The target is a PadR family transcriptional regulator from Myxococcota.

Target sequence: MQDDLHKEASAWRSQLRKGTLELAVLLLLRRGRRYGLEIVDVLNEAGLGISEGSIYPLLSRLKAEKKVTTEWVQAEAGHAHKYYELTDHGRQTCSLLLEAWRDYVAAFDRLAGKKG

Starting nanobody, numbered sequentially along its chain: EVQLQASGGGLVQPGGSLRLSCAASGISVRRIMTSWYRQAPGKQREVVATITPGGAAEYQDSVEGRFTISRDMAKNTVYLQMNSLKPEDTAVYFCNAYYSAGGGRSYWGQGTQVTVSS

In silico complex, binder last:
């Protein structure tokens, strides 16, 4: 058996992650404002395997689309963090994407696990 | 011993450019969060740009699109390229390094003056 199946699965997981990263970030920010490295850490702790290189371009796009706002907050430890917070538009987007995601998962679950 | 040396300031006309350098010794720029701050006379010091250990950059809204923070690993140096300079960018610029391991430590370089005037 070639290792090609494992590479195929890895490529699939990468595409799935890219297609769902916005929803993951919006869901996290719905729980409270966070700074970029914090978002990376929390999503990786959830098992999503994402990088700074993926998160920061997405955060920039979300700001340009007015789904988030930003504020610099100075920590007492002598450095500042740029916090991202959902706008009303961002919250509405999150709700629509989550509904779409749940419908998609339900359809796949029916295809995969119809037998009982 | 960690030391930071900031340089590259000067007098420039509006619309001009400057590149600031923050040379680090005693720690690798790969391992720290490096930030540029600025302080105008009579104002509080404010963050301008930050670069993470992983190389991700973030900017103050007023400079985004005009300033670029970057690193040269071989020279252990962090740069701030400042383009389209405006009189309101006039300030003393400081570099800061933050190393979170071992309870968090912050190191400051001496400032370099940037003056934007016609």

All structures and outcomes here were computed rather than measured, and real binding may differ.

## Design 1: positions 32 and 56

The binder's isoleucine 32, which had no steady contact, went to valine, and alanine 56, resting against target Tyr56, to phenylalanine. What came of this was an improvement in predicted binding, and both changes were kept. Val32 stayed idle, while Phe56 extended over target Glu52 and Gly53, probably covering that helix better. Binder Gly54 also gained a backbone hydrogen bond to Glu52.

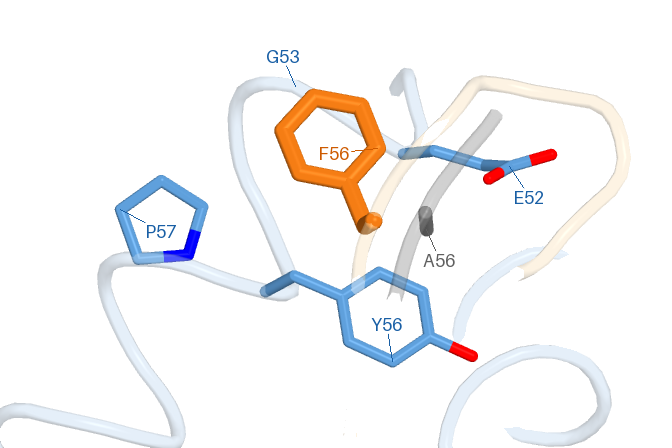
Alanine 56 (gray) to phenylalanine (orange), with target Glu52, Gly53, Tyr56 and Pro57 (blue). Here and below, any dashes link polar atoms that lie close in one sampled model; some don't hold up in repeat predictions, and the text doesn't count them.

## Design 2: positions 58 and 98

Glutamate 58 went to lysine and tyrosine 98 to threonine. The glutamate had touched target Tyr56, Trp72 and Lys82 and hydrogen-bonded to Tyr84; the tyrosine had met target His79. The result was a far looser predicted binder than the best design so far. It could not be placed reliably, though repulsion from target Lys82 is a plausible cause.

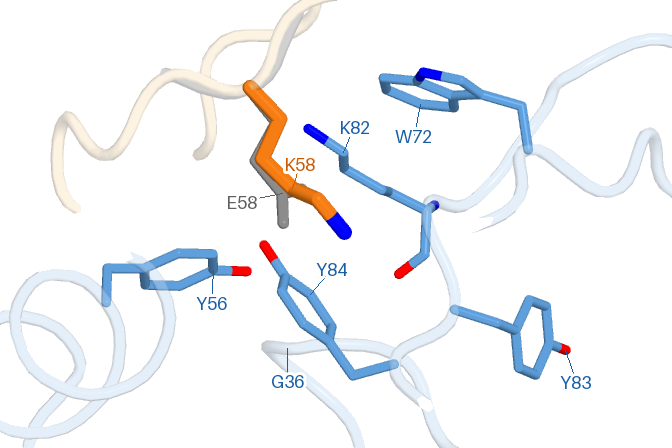
Glutamate 58 to lysine, overlaid on the earlier pose near target Tyr56, Trp72, Lys82 and Tyr84.

## Design 3: positions 52 and 54

Threonine 52 went to serine and glycine 54 to methionine. Both had hydrogen-bonded to target Glu52, and the threonine had also touched target Leu37 and Tyr56. Afterward, the binder showed a loss in predicted affinity. Serine kept only the hydrogen bond, presumably for lack of a methyl group, while Met54 traded the backbone bond for packing.

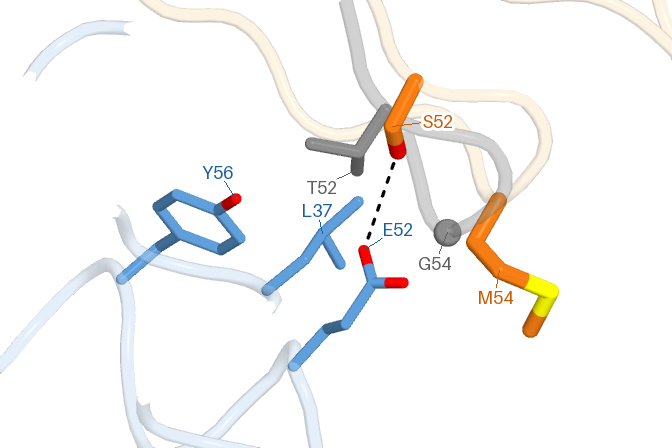
Threonine 52 to serine and glycine 54 to methionine, with target Leu37, Glu52 and Tyr56.

## Design 4: positions 54 and 58

Glycine 54, bonded to target Glu52, went to alanine, and glutamate 58, bonded to target Tyr84, to isoleucine. Against the best design so far, the variant was predicted to bind more weakly. Both new residues touched the target, but both hydrogen bonds vanished, suggesting that nonpolar contact was a poor substitute.

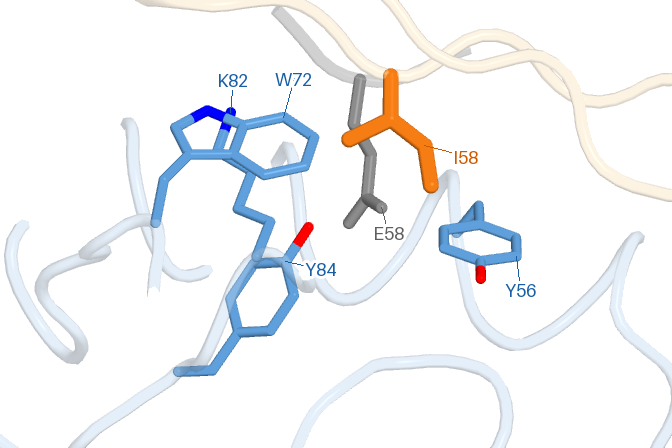
Glutamate 58 to isoleucine, with target Tyr56, Trp72, Lys82 and Tyr84.

## Design 5: positions 59 and 98

Tyrosine 59, whose backbone bonded to target Trp72 and Lys82, went to aspartate, and tyrosine 98, against target His79, to arginine. With these included, the binder was expected to underperform the best design so far. Those contacts survived and Arg98 added a hydrogen bond to target His81, so the contacts did not explain the decline.

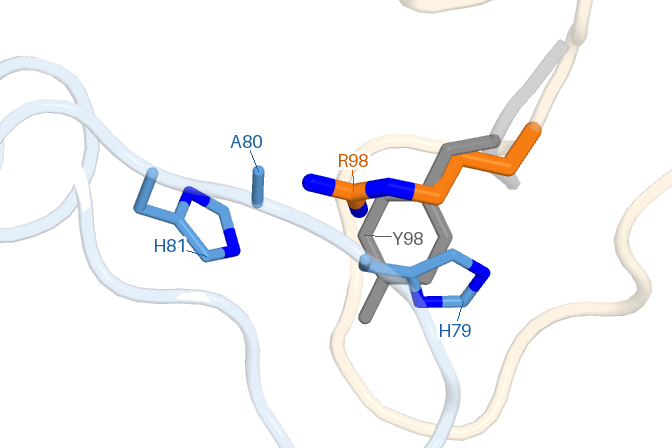
Tyrosine 98 to arginine, with target His79, Ala80 and His81.

## Design 6: positions 55 and 59

Glycine 55, which grazed target Glu52, went to threonine, and tyrosine 59, bonded to target Trp72 and Lys82, to lysine. When these were introduced, predicted binding declined sharply. Thr55 found no steady partner, Lys59 lost the backbone bonds, and binder Thr50 left Trp72. The hold on the target's strands had probably loosened.

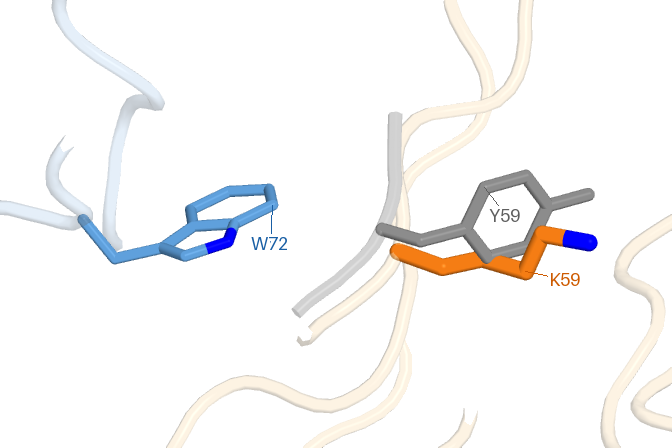
Tyrosine 59 to lysine, beside target Trp72.

## Design 7: positions 50 and 58

Threonine 50 went to phenylalanine and glutamate 58 to tryptophan, replacing two neighbors of target Trp72. The pair brought a large decline in predicted binding. No dependable arrangement of the complex emerged; two bulky rings may have overcrowded the site.

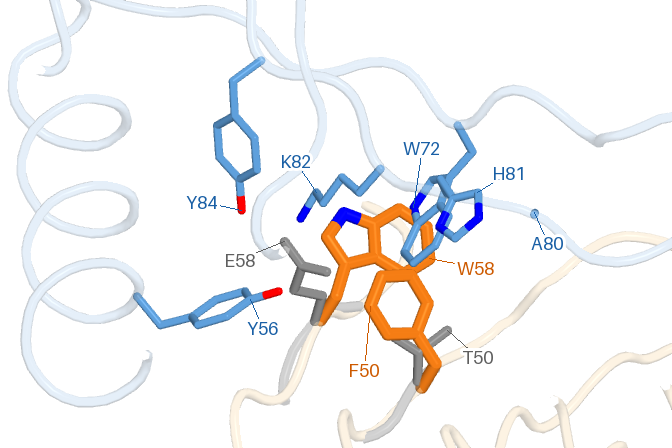
Threonine 50 to phenylalanine and glutamate 58 to tryptophan, overlaid on the earlier pose near target Trp72, Lys82 and Tyr84.

## Design 8: positions 52 and 56

Threonine 52, bonded to target Glu52, went to tyrosine, and phenylalanine 56, covering target Glu52, Gly53 and Tyr56, to alanine. The resulting binder was modelled as about as tight as the best design so far and was not adopted. Tyr52 lost the bond but still met target Leu37 and Tyr56, while Ala56 reached only Tyr56. The new ring may have offset the lost one.

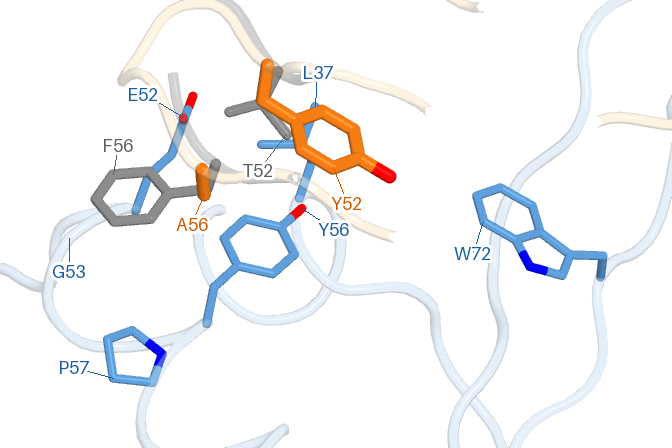
Threonine 52 to tyrosine and phenylalanine 56 to alanine, with target Leu37, Glu52, Gly53 and Tyr56.

## Design 9: positions 33 and 99

Methionine 33, which brushed target Leu37 and His81, went to glutamate, and tyrosine 99, without a steady contact, to aspartate. The binder then showed a gain in predicted affinity, and both changes were carried forward. Glu33 settled against Leu37 and hydrogen-bonded to His81. Asp99 made no lasting contact, making glutamate the likelier contributor, though neither was tested alone.

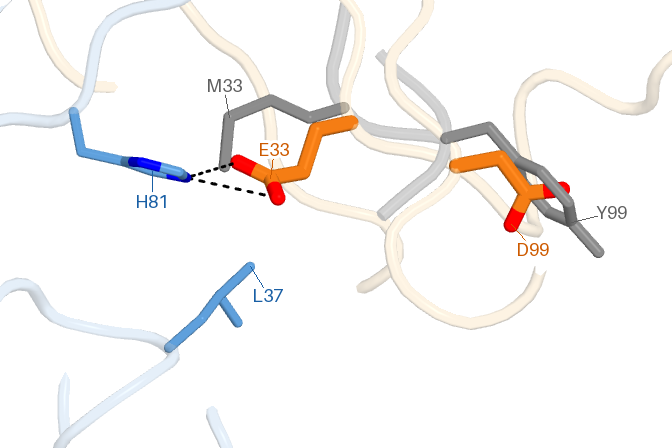
Methionine 33 to glutamate and tyrosine 99 to aspartate, with target Leu37 and His81.

## Design 10: positions 100 and 106

Serine 100 went to arginine and serine 106 to asparagine; neither serine had steadily engaged the target. Against the best design so far, this variant was predicted to bind tighter and took its place. Arg100 lay along target Tyr35 and Leu37, hydrogen-bonded to Tyr35 and formed a salt bridge with Asp41. Asn106 bonded to the backbone of target Ala77. The longer side chains apparently reached partners that serine could not.

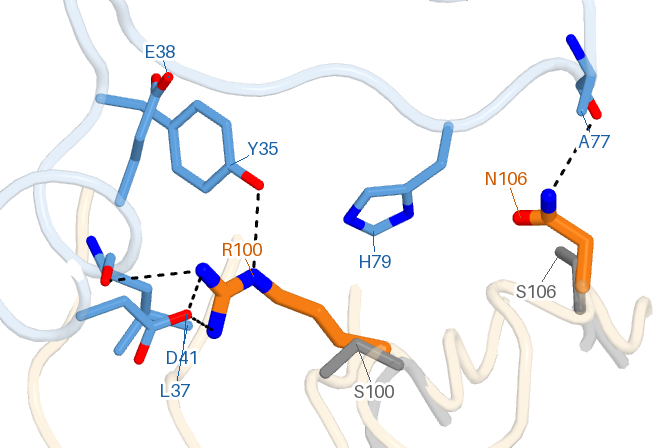
Serine 100 to arginine and serine 106 to asparagine, with target Tyr35, Leu37, Asp41 and Ala77.

## Design 11: positions 35 and 50

Serine 35, lightly touching target His79, went to aspartate, and threonine 50, against target Trp72, to proline. With both present, predicted binding fell short of the best design so far. Asp35 bonded to His79 and Pro50 still met Trp72, but binder Tyr59 lost its backbone bond to Trp72. Proline may have distorted the nearby backbone.

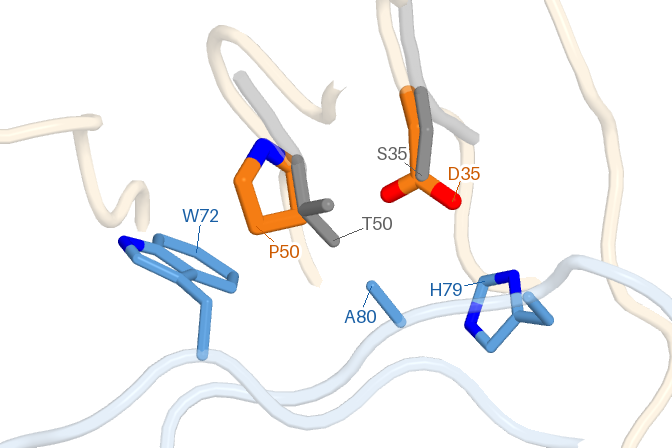
Serine 35 to aspartate and threonine 50 to proline, with target Trp72, His79 and Ala80.

## Design 12: positions 98 and 106

Tyrosine 98, against target His79 and His81, went to glycine, and asparagine 106, bonded to target Ala77, to leucine. Once these were in place, computed binding declined. The Gly98 backbone bonded to His79, and Leu106 touched target Gly78 and His79, probably too little to replace the ring and the Ala77 bond.

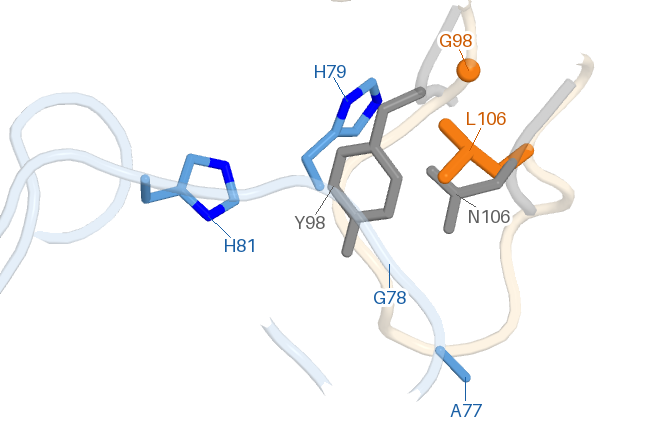
Tyrosine 98 to glycine and asparagine 106 to leucine, with target Ala77, Gly78, His79 and His81.

## Design 13: positions 58 and 106

Glutamate 58 went to tyrosine and asparagine 106 to serine, replacing the partners of target Tyr84 and Ala77. What followed was a steep decline in predicted binding. Tyr58 still lay against target Tyr56, Trp72 and Lys82, but both hydrogen bonds disappeared, as did binder Tyr59's bond to Trp72. Packing alone again seemed insufficient at position 58.

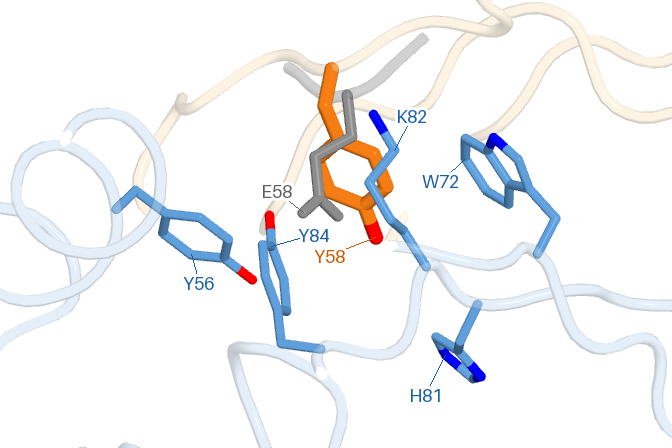
Glutamate 58 to tyrosine, with target Tyr56, Trp72, Lys82 and Tyr84.

## Design 14: positions 33 and 52

Glutamate 33, which engaged target Leu37 and His81, went to aspartate, and threonine 52, bonded to target Glu52, to tyrosine. This gave a much looser predicted binder than the best design so far. Asp33 only skimmed target His79, and binder Tyr52 and Gly54 lacked the Glu52 bonds. Binder Tyr98 also left His81, and Arg100 lost its bond to target Tyr35, suggesting a wider disturbance.

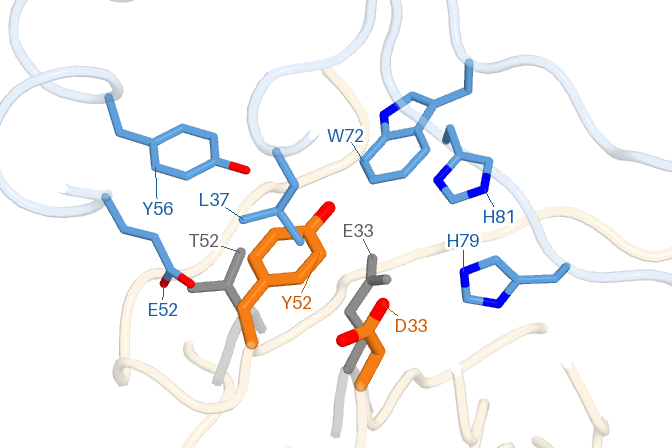
Glutamate 33 to aspartate and threonine 52 to tyrosine, with target Leu37, Glu52, His79 and His81.

## Design 15: positions 33 and 96

Glutamate 33, bonded to target His81, went to aspartate, and asparagine 96, just reaching target His79, to lysine. After these changes, predicted affinity dropped. Lys96 bonded to target Gly78 and His79, but Asp33 shifted to His79, and the losses at binder Gly54, Tyr98 and Arg100 recurred. That repetition suggests aspartate was too short, despite having the same charge.

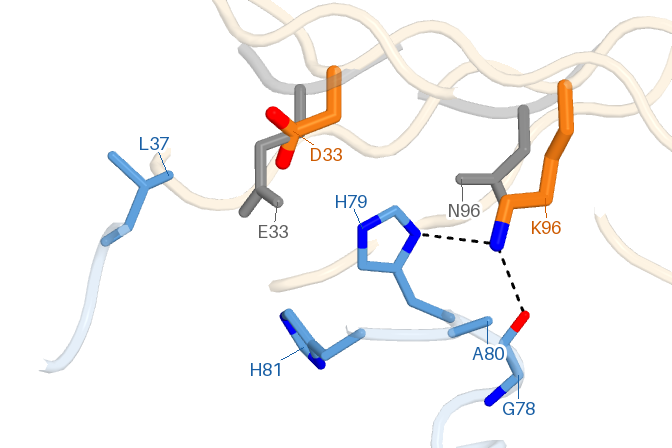
Glutamate 33 to aspartate and asparagine 96 to lysine, with target Leu37, Gly78, His79 and His81.

## Design 16: positions 53 and 56

Proline 53, in glancing contact with target Leu37 and Glu52, went to arginine, and phenylalanine 56, over target Glu52, Gly53 and Tyr56, to alanine. Compared with the best design so far, the variant was predicted to bind more weakly. Arg53 found no stable partner, Ala56 retained only Tyr56, and binder Glu33 swung from target Leu37 and His81 to His79. Lost coverage and a less rigid loop may both have mattered.

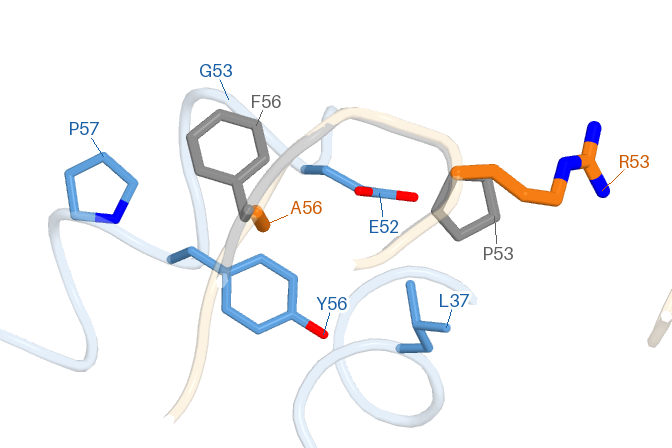
Proline 53 to arginine and phenylalanine 56 to alanine, with target Leu37, Glu52, Gly53 and Tyr56.

## Design 17: positions 100 and 106

Arginine 100, which held target Tyr35, Leu37 and Asp41, went to tryptophan, and asparagine 106, bonded to target Ala77, to glutamine. Carrying both, the binder was expected to trail the best design so far by a wide margin. Gln106 preserved the Ala77 bond, whereas Trp100 made only faint contact, so arginine's lost salt bridge and hydrogen bond were the likelier cause.

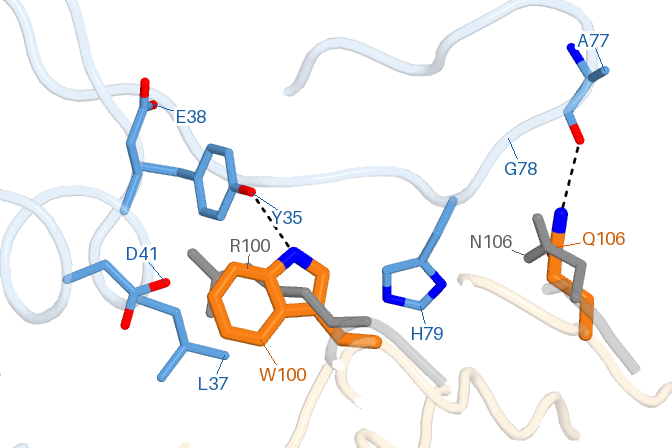
Arginine 100 to tryptophan and asparagine 106 to glutamine, with target Tyr35, Leu37, Asp41 and Ala77.

## What the predictions favor

Design 10, which included the changes from designs 1 and 9, was best overall and was predicted to bind far better than the starting nanobody.

Its sequence: EVQLQASGGGLVQPGGSLRLSCAASGISVRRVETSWYRQAPGKQREVVATITPGGFAEYQDSVEGRFTISRDMAKNTVYLQMNSLKPEDTAVYFCNAYDRAGGGRNYWGQGTQVTVSS

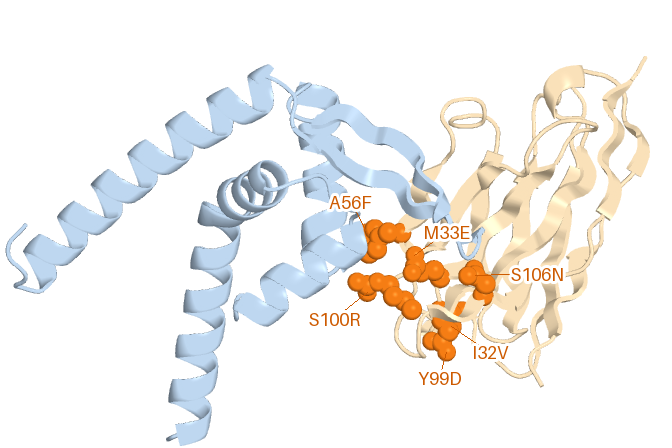
The final complex, with the target pale blue, the binder pale orange and the changed side chains as orange spheres.

The predictions favor long charged side chains that both pack and reach a polar partner: glutamate at 33 for target His81, glutamate at 58 for target Tyr84 beside Lys82, and arginine at 100 for target Tyr35 and Asp41. They also favor aromatic rings at 56, over the target's helix, and at 98, against its His79 and His81. Binder Thr52 and Gly54 supplied hydrogen bonds to target Glu52, and an amide at 106 reached target Ala77. Binder Thr50 and the Tyr59 backbone held target Trp72, with framework Tyr37, Val47 and Asp61 adding contacts that were never varied.

The predictions argue against replacing the binder's Glu58, Tyr59, Tyr98 or Arg100, shortening Glu33, adding a side chain at 54, or putting proline or a bulky ring at 50. Because the changes always came in pairs, each of these single-position preferences remains an inference.